Student: Which surface of the mitochondrial glycine cleavage system H protein does this nanobody cover?

The target sequence is: MALRMWASSAANALGVSCAPKSHLLPALSLSRCFSTVLDGLKYASSHEWVKHGGSVATIGITDHAQGHLGDVVFAELPEGGAVSAGKPFASVESVKATSDVNSPISGEIVEVNTKLSDSPGLLNSSPYEEGWMVKVKPSNPAELESLMGSKEYTKFCEEEDAH

The starting binder is: EVQLVESGGGLVKPGGSLRLSCAASGFTFSVYEMAWFRQAPGKEREFVSAISNFGSTEYADSVKGRFTISRDNAKNSLYLQMNSLRAEDTAVYYCAAGTRILGDLRYNYWGQGTLVTVSS

In silico complex, binder last:
Amino acid sequence: MALRMWASSAANALGVSCAPKSHLLPALSLSRCFSTVLDGLKYASSHEWVKHGGSVATIGITDHAQGHLGDVVFAELPEGGAVSAGKPFASVESVKATSDVNSPISGEIVEVNTKLSDSPGLLNSSPYEEGWMVKVKPSNPAELESLMGSKEYTKFCEEEDAH
Amino acid sequence: EVQLVESGGGLVKPGGSLRLSCAASGFTFSVYEMAWFRQAPGKEREFVSAISNFGSTEYADSVKGRFTISRDNAKNSLYLQMNSLRAEDTAVYYCAAGTRILGDLRYNYWGQGTLVTVSS
């Protein structure tokens, strides 16, 4: 249940994104500060995340991005090959629209999450866990340093929503 | 407070050159996509050029080969080098800053514009 990752459990972990709590479903749907941002990830301004551990980086879309998309009904992922920073590598189709997903880094794809073919809704329900999209061996690790950390990304989302 | 301030506009003869600048403040410039738009009298605002935060550039067909967009993240500045100017390039030029949600680009911030007049 989406509230599990925000409301009590996930929200309690860190004091969460916002003061309005688990009982405020209509208010929550109106506020962007209720989207979850995880520590330890890097974030692109187009709302993709990177988890870098060791020689491999995992890429997905943020909770903010999946909320914007709505219910995802189809995800088109590459079979392999290279990705380039700032260039699309995949597309996702929701009931509202089709949108490109851009790579935050350059590198060679080493794994693709084939579960998204049968279960594209994992992008909505588990964007940071089961909804990962590709794993990449970075070709230019310096690109990770130009991405936002969790604090910077939270501030960026607040700036974007204030407009 | 977010501000985008254009400068460098003026009067120039056909075939001449002009360099526009946009000084940005109040946001993290390096993570935004930056663009130039223009609006001629009596016309709708139209796209001229964009440069992503990764350095990828895009140009309207009418300006390809004549205009060059660039950015300097250390100076929080956006530039447009305009060469081989024509009368049809006469317009107010606007600096814009935008963000994407995945592939969905939206320009959130706009400058007040700088006038470029190309006349013999």
């Amino acid at each position: 249940m989406a509230l599990r990752m925000w409301a009590s459990s996930a929200a309690n972990a860190l004091g969460v994104s916002c003061a309005p709590k688990s009982h405020l479903l209509p208010a929550l749907s109106l506020s962007r500060c209720f989207s979850t941002v995880l520590d330890g990830l890097k974030y692109a301004s187009s709302h993709e995340w990177v988890k870098h551990g060791g020689s491999v980086a995992t890429i997905g879309i943020t909770d903010h991005a999946q909320g914007h998309l709505g219910d995802v009904v189809f995800a088109e992922l590459p079979e392999g090959g290279a990705v380039s920073a700032g260039k699309p590598f995949a597309s996702v189709e929701s009931v509202k629209a089709t949108s490109d997903v851009n790579s935050p880094i350059s590198g060679e794809i080493v794994e693709v999450n084939t579960k998204l073919s049968d279960s594209p809704g994992l992008l909505n329900s588990s964007p940071y866990e089961e909804g990962w999209m590709v794993k990449v061996k970075p070709s230019n690790p310096a690109e990770l340093e130009s991405l936002m950390g969790s604090k910077e990304y939270t501030k960026f989302c607040e700036e974007e929503d204030a407009h | 407070e977010v501000q985008l301030v254009e400068s460098g506009g003026g009067l120039v003869k056909p075939g001449g050159s002009l360099r526009l600048s946009c000084a940005a403040s109040g946001f993290t410039f390096s993570v935004y996509e930056m663009a130039w738009f223009r609006q001629a009298p009596g016309k709708e605002r139209e796209f001229v050029s964009a440069i992503s935060n990764f350095g990828s550039t895009e140009y309207a067909d009418s300006v390809k080969g004549r205009f060059t967009i660039s950015r300097d993240n250390a100076k929080n500045s956006l530039y447009l080098q305009m060469n081989s100017l024509r009368a049809e390039d006469t317009a107010v030029y606007y600096c814009a800053a935008g963000t994407r949600i995945l592939g969905d680009l939206r320009y959130n911030y706009w400058g007040q514009g700088t006038l470029v007049t190309v006349s013999s």

Tutor: With each chain numbered sequentially, the binder's CDR3 lies across target S46, the helix around A65 and the strand around D100. CDR1 and other CDR3 residues meet the target's C-terminal region around F156, while CDR2 rests on its A85–G86 loop. All structures and outcomes here are computed, not measured.

Student: Binder T28 grazes target E159, while V31 touches target F156 and makes a backbone hydrogen bond to S45. Does T to S at position 28, with V to N at position 31, strengthen the hold?

Tutor: Yes, predicted binding strengthens, and this becomes the baseline, the design that further substitutions build on. S28 hydrogen-bonds to target E159 through backbone and side chain. N31 keeps valine's contacts and adds target M148. Either gain could be responsible.

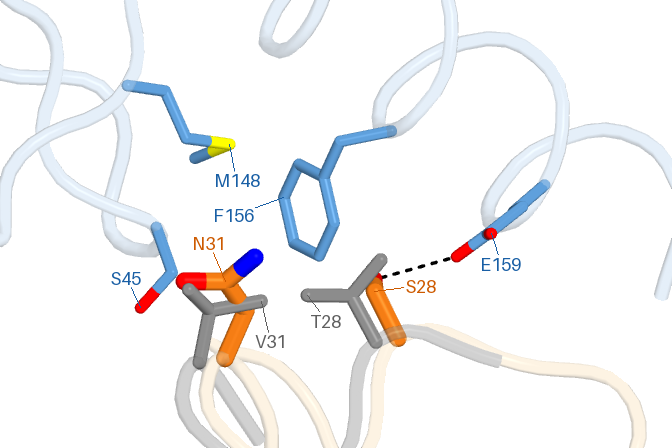
Binder T to S at position 28 and V to N at position 31 (old side chains gray, new orange), beside target S45, M148, F156 and E159 (blue). Throughout, dashed lines are the polar contacts of just the one model drawn; some don't hold up in repeat predictions, and the text doesn't count them.

Student: Binder D104 hydrogen-bonds to target H68. Should I expect D to G at position 104 to leave binding intact, or change it?

Tutor: Expect a large change for the worse. Glycine makes no lasting contact, and binder L102 loses its hold on target S46, E48 and I61. Glycine's flexibility may unsettle the loop.

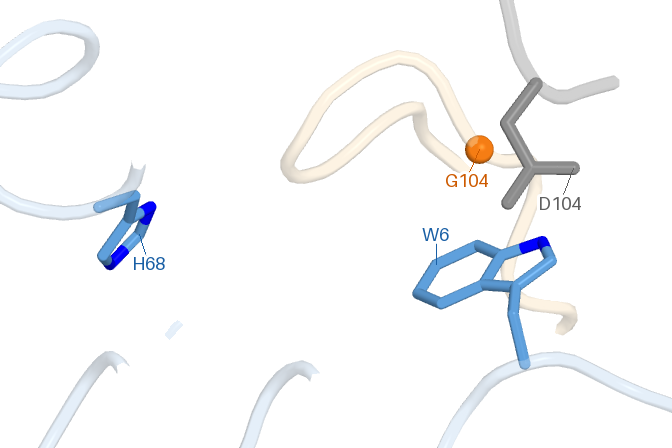
Binder D to G at position 104, with target W6 and H68.

Student: Binder L102 nestles against target E48, I61, A65 and L69, its backbone bonding to target S46 and N102. Does L to N at position 102 compromise binding?

Tutor: Yes, severely in the prediction, and no reliable bound arrangement emerges. A polar amide probably suits this largely nonpolar pocket poorly.

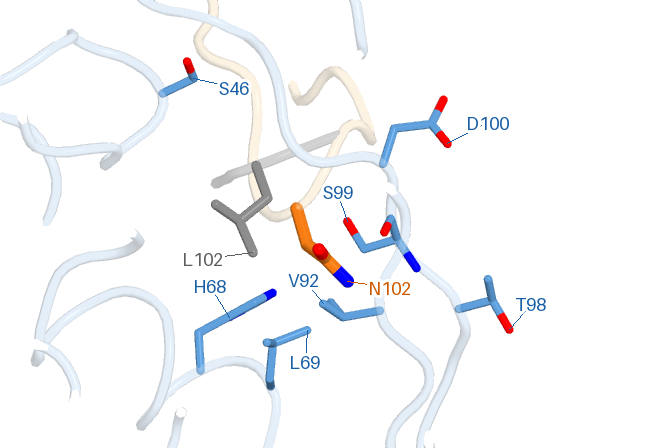
Binder L to N at position 102, overlaid on the earlier pose near target S46, H68 and L69.

Student: Binder I101 touches target H47, A65 and H68, D104 bonds to target H68, and N108 contacts target H163. Would I to L at position 101, D to N at position 104 and N to R at position 108 likely compromise the hold?

Tutor: Unlikely; it is predicted to tighten, and all three carry forward. L101 keeps isoleucine's partners, while N104 gives up the bond and only brushes target T98 and S99, so that bond seems dispensable. R108 trades target H163 for a salt bridge with E160. Pairing opposite charges plausibly helps, though no substitution is isolated.

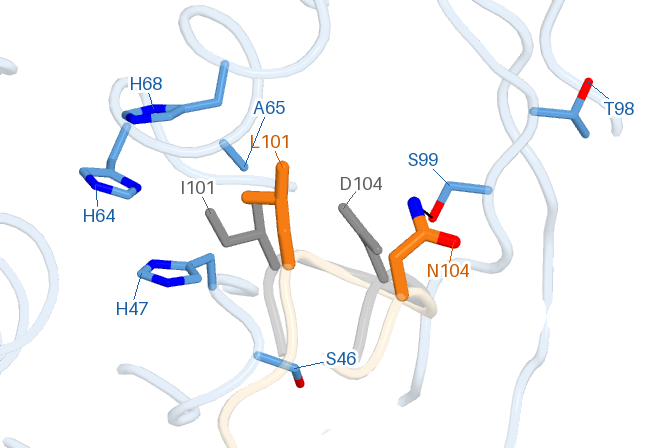
Binder I to L at position 101 and D to N at position 104, near target H47, A65, H68 and S99.

Student: Binder S28 bonds to target E159, and Y109 leans on target H163. True or false: S to I at position 28 with Y to N at position 109 would outperform the baseline.

Tutor: False, it is predicted to underperform. Both new residues merely skim those partners, and binder Y32 and R108 lose packing against the nearby helix. Losing serine's hydroxyl, tyrosine's ring or both could explain it.

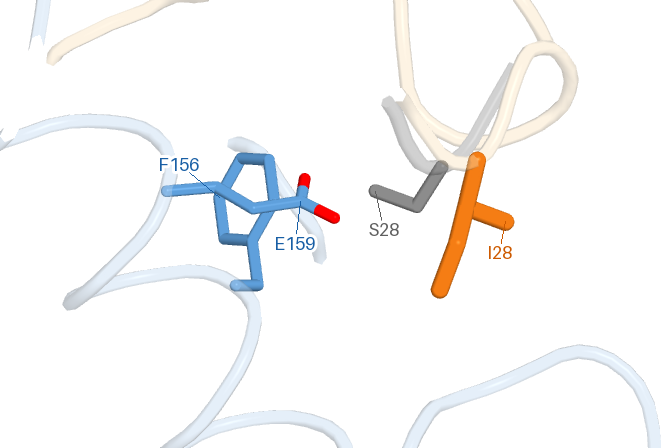
Binder S to I at position 28, with target F156 and E159.

Student: Binder N31 contacts target S45, M148 and F156, and G103 makes backbone bonds to target S99 and D100. Tell me whether N to T at position 31 with G to R at position 103 affects binding.

Tutor: It seems to: predicted binding weakens sharply, leaving the binder's placement uncertain. Arginine may not fit where glycine closely approaches the target strand, but threonine could also contribute.

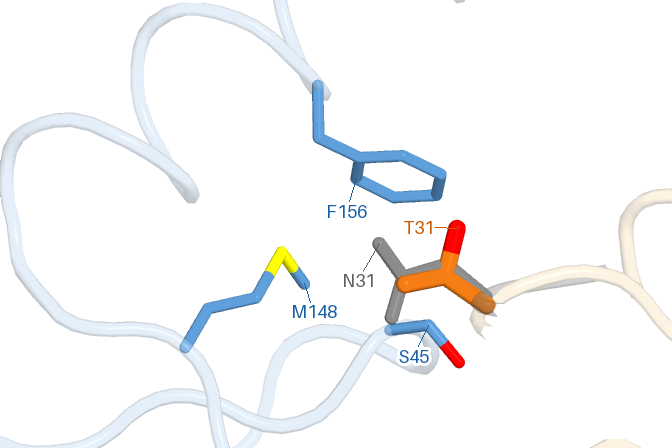
Binder N to T at position 31, overlaid on the earlier pose near target S45, M148 and F156.

Student: The baseline keeps those contacts, with binder L102 in its pocket. Does combining N to T at position 31, L to W at position 102 and G to R at position 103 strengthen the hold?

Tutor: No, computed binding gets far weaker, with no dependable pose. Tryptophan may be too bulky, but the other two substitutions fare badly without it, so its own effect is unclear.

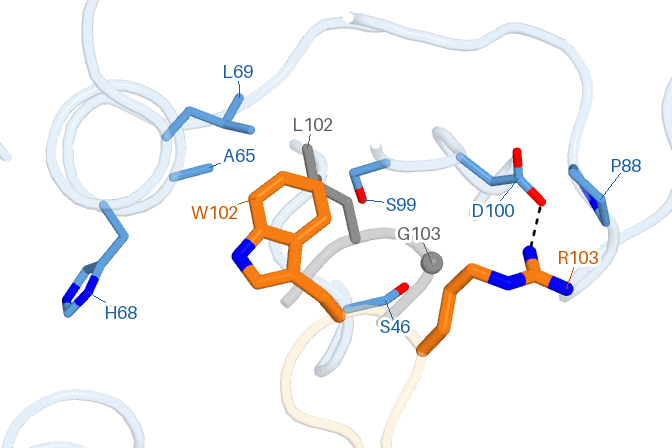
Binder L to W at position 102 and G to R at position 103, near target A65, L69, S99 and D100.

Student: Binder S56 hardly reaches target K87, and R100 lies against target S46. Should I expect S to T at position 56 with R to I at position 100 to leave binding intact?

Tutor: No, expect it to worsen greatly. The binder finds no convincing placement. Isoleucine branches near the backbone and might distort CDR3, though the contacts establish no cause.

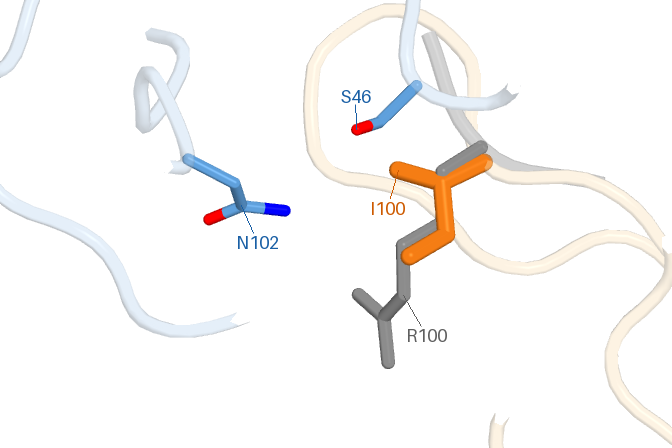
Binder R to I at position 100, with target S46 and N102.

Student: Starting from those same contacts, does S to E at position 56 with R to H at position 100 compromise binding?

Tutor: Yes, modelled binding falls. E56 forms a salt bridge with target K87 and H100 still touches target S46, but binder G103 loses its bond to target S99, and binder Y32 and F54 lose some packing. Those losses may outweigh the new charge pair.

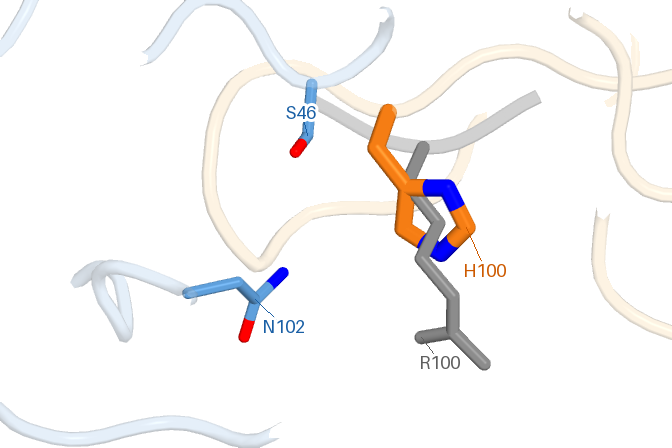
Binder R to H at position 100, with target S46 and N102.

Student: Binder S30 has no stable partner on the target. Would S to R at position 30 likely compromise the hold?

Tutor: Unlikely; the predicted hold tightens, making this the baseline. R30 forms a salt bridge with target E152 and bonds to the backbone of target S146, while binder N31 also gains a bond to E152. The long, positive side chain apparently reaches an acidic site that serine cannot.

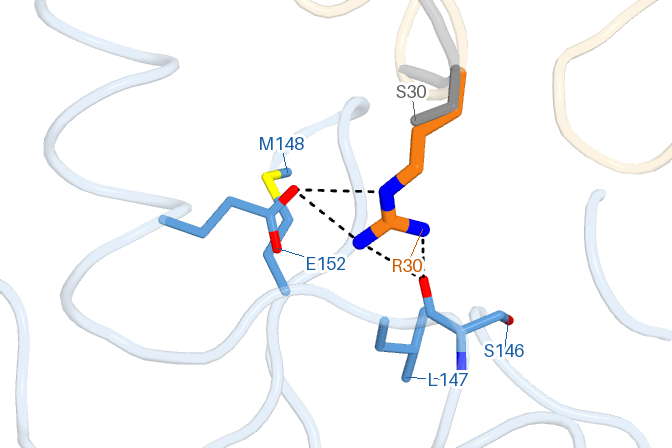
Binder S to R at position 30, with target S146, L147, M148 and E152.

Student: Binder N31 now contacts target S45, M148, E152 and F156, while T99 touches target F156 and bonds to E160. True or false: N to D at position 31 with T to I at position 99 would outperform the baseline.

Tutor: False, it is predicted to fall far short, without a trustworthy pose. Aspartate may repel target E152, and isoleucine lacks the hydroxyl for bonding to E160. Either could be at fault.

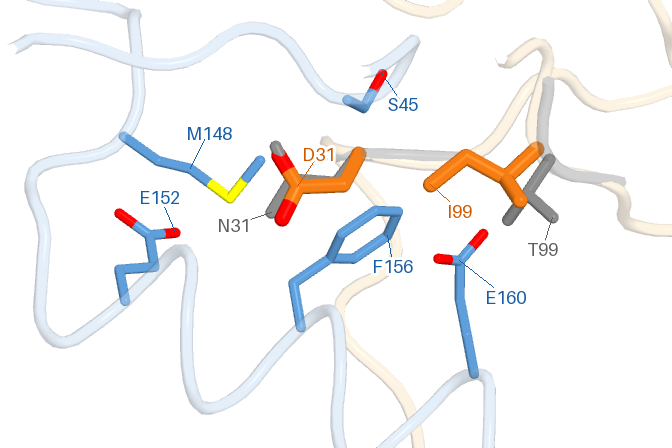
Binder N to D at position 31 and T to I at position 99, overlaid on the earlier pose near target E152, F156 and E160.

Student: Binder R106 makes no persistent target contact. Tell me whether R to K at position 106 affects binding.

Tutor: It doesn't appear to: predicted binding is about equal, and the baseline keeps arginine. Lysine also finds no partner and preserves the charge, which probably explains the tie.

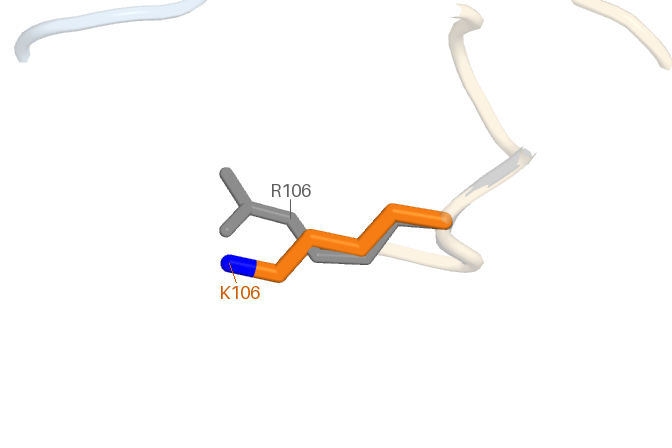
Binder R to K at position 106, with no target residue close enough to draw.

Student: Binder L102 still sits against target E48, I61 and A65. Does L to H at position 102 strengthen the hold?

Tutor: No, predicted binding gets much weaker, and the binder cannot be placed reliably. A flat, polar ring probably matches this pocket less well than leucine's hydrocarbon branch.

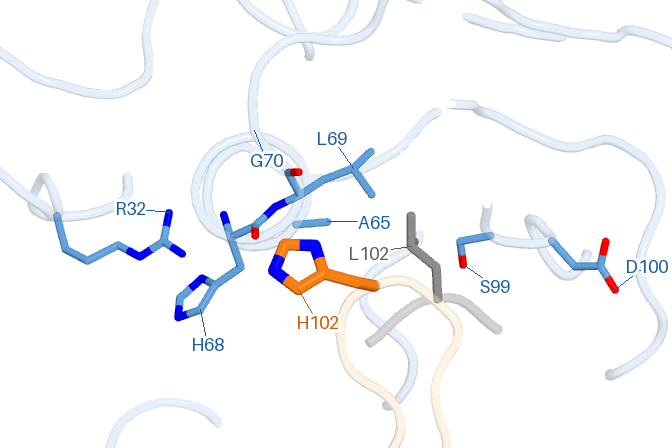
Binder L to H at position 102, overlaid on the earlier pose near target A65, H68 and L69.

Student: Binder N53 hydrogen-bonds to target S45, and F54 covers target A85, G86 and P104. Should I expect N to V at position 53 with F to Y at position 54 to leave binding intact, or change it?

Tutor: Expect a change for the better; both join the baseline. Yet V53 only grazes target S45, and Y54 keeps target A85 and G86 but loses P104. The contacts don't explain this gain.

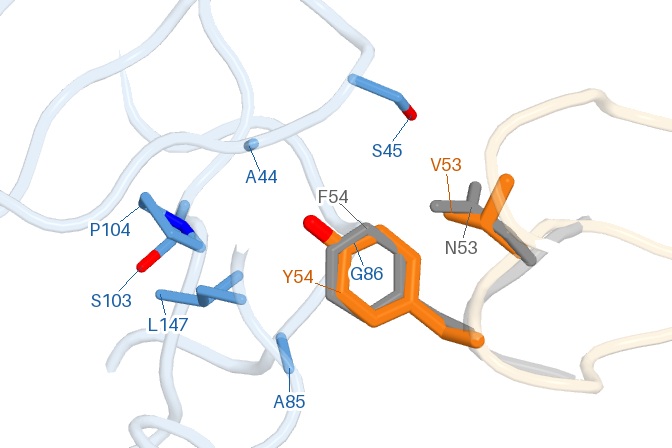
Binder N to V at position 53 and F to Y at position 54, near target S45, A85, G86 and P104.

Student: Binder L102 fills its pocket, and Y109 rests on target H163. Does L to A at position 102 with Y to D at position 109 compromise binding?

Tutor: Yes, predicted binding weakens. D109 gains a hydrogen bond to target H163, but A102 loses leucine's contacts and touches target H68 and L69 instead. Backbone bonds to target S45 and D100 also disappear. Alanine may be too small to seat the loop, though aspartate's share is unknown.

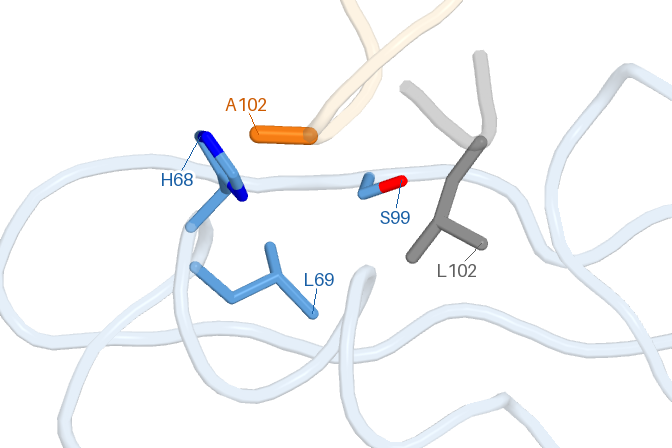
Binder L to A at position 102, with the old binder overlaid on the new pose near target H68, L69 and S99.

Student: Which design is best overall?

Tutor: The one carrying binder S28, R30, N31, V53, Y54, L101, N104 and R108. It is predicted to bind far better than the start, with a confidently modelled interface.

Its sequence is: EVQLVESGGGLVKPGGSLRLSCAASGFSFRNYEMAWFRQAPGKEREFVSAISVYGSTEYADSVKGRFTISRDNAKNSLYLQMNSLRAEDTAVYYCAAGTRLLGNLRYRYWGQGTLVTVSS

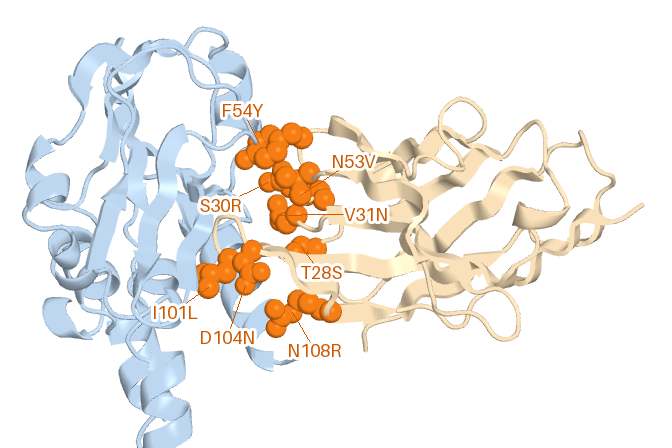
The whole final complex, with the target pale blue, the binder pale orange and side chains that differ from the start as orange spheres.

Student: What does this target want from a binder?

Tutor: The predictions favor a CDR3 with leucine at 102 against target I61 and A65, an aliphatic neighbor at 101, and glycine at 103 bonding to the target strand. Along the target's acidic helix, they favor hydrogen-bond donors and positive charges: binder R30 and N31 for E152, S28 for E159, and T99 and R108 for E160. Aromatic rings at binder 32, 54 and 109 cover target F156, A85 and H163, respectively.

They disfavor polar residues at binder 102 and glycine at 104. Less certainly, since these substitutions come in combinations, they argue against resizing 102, enlarging 103, replacing R100, putting an acid at 31, or removing the hydroxyls at 28 and 99.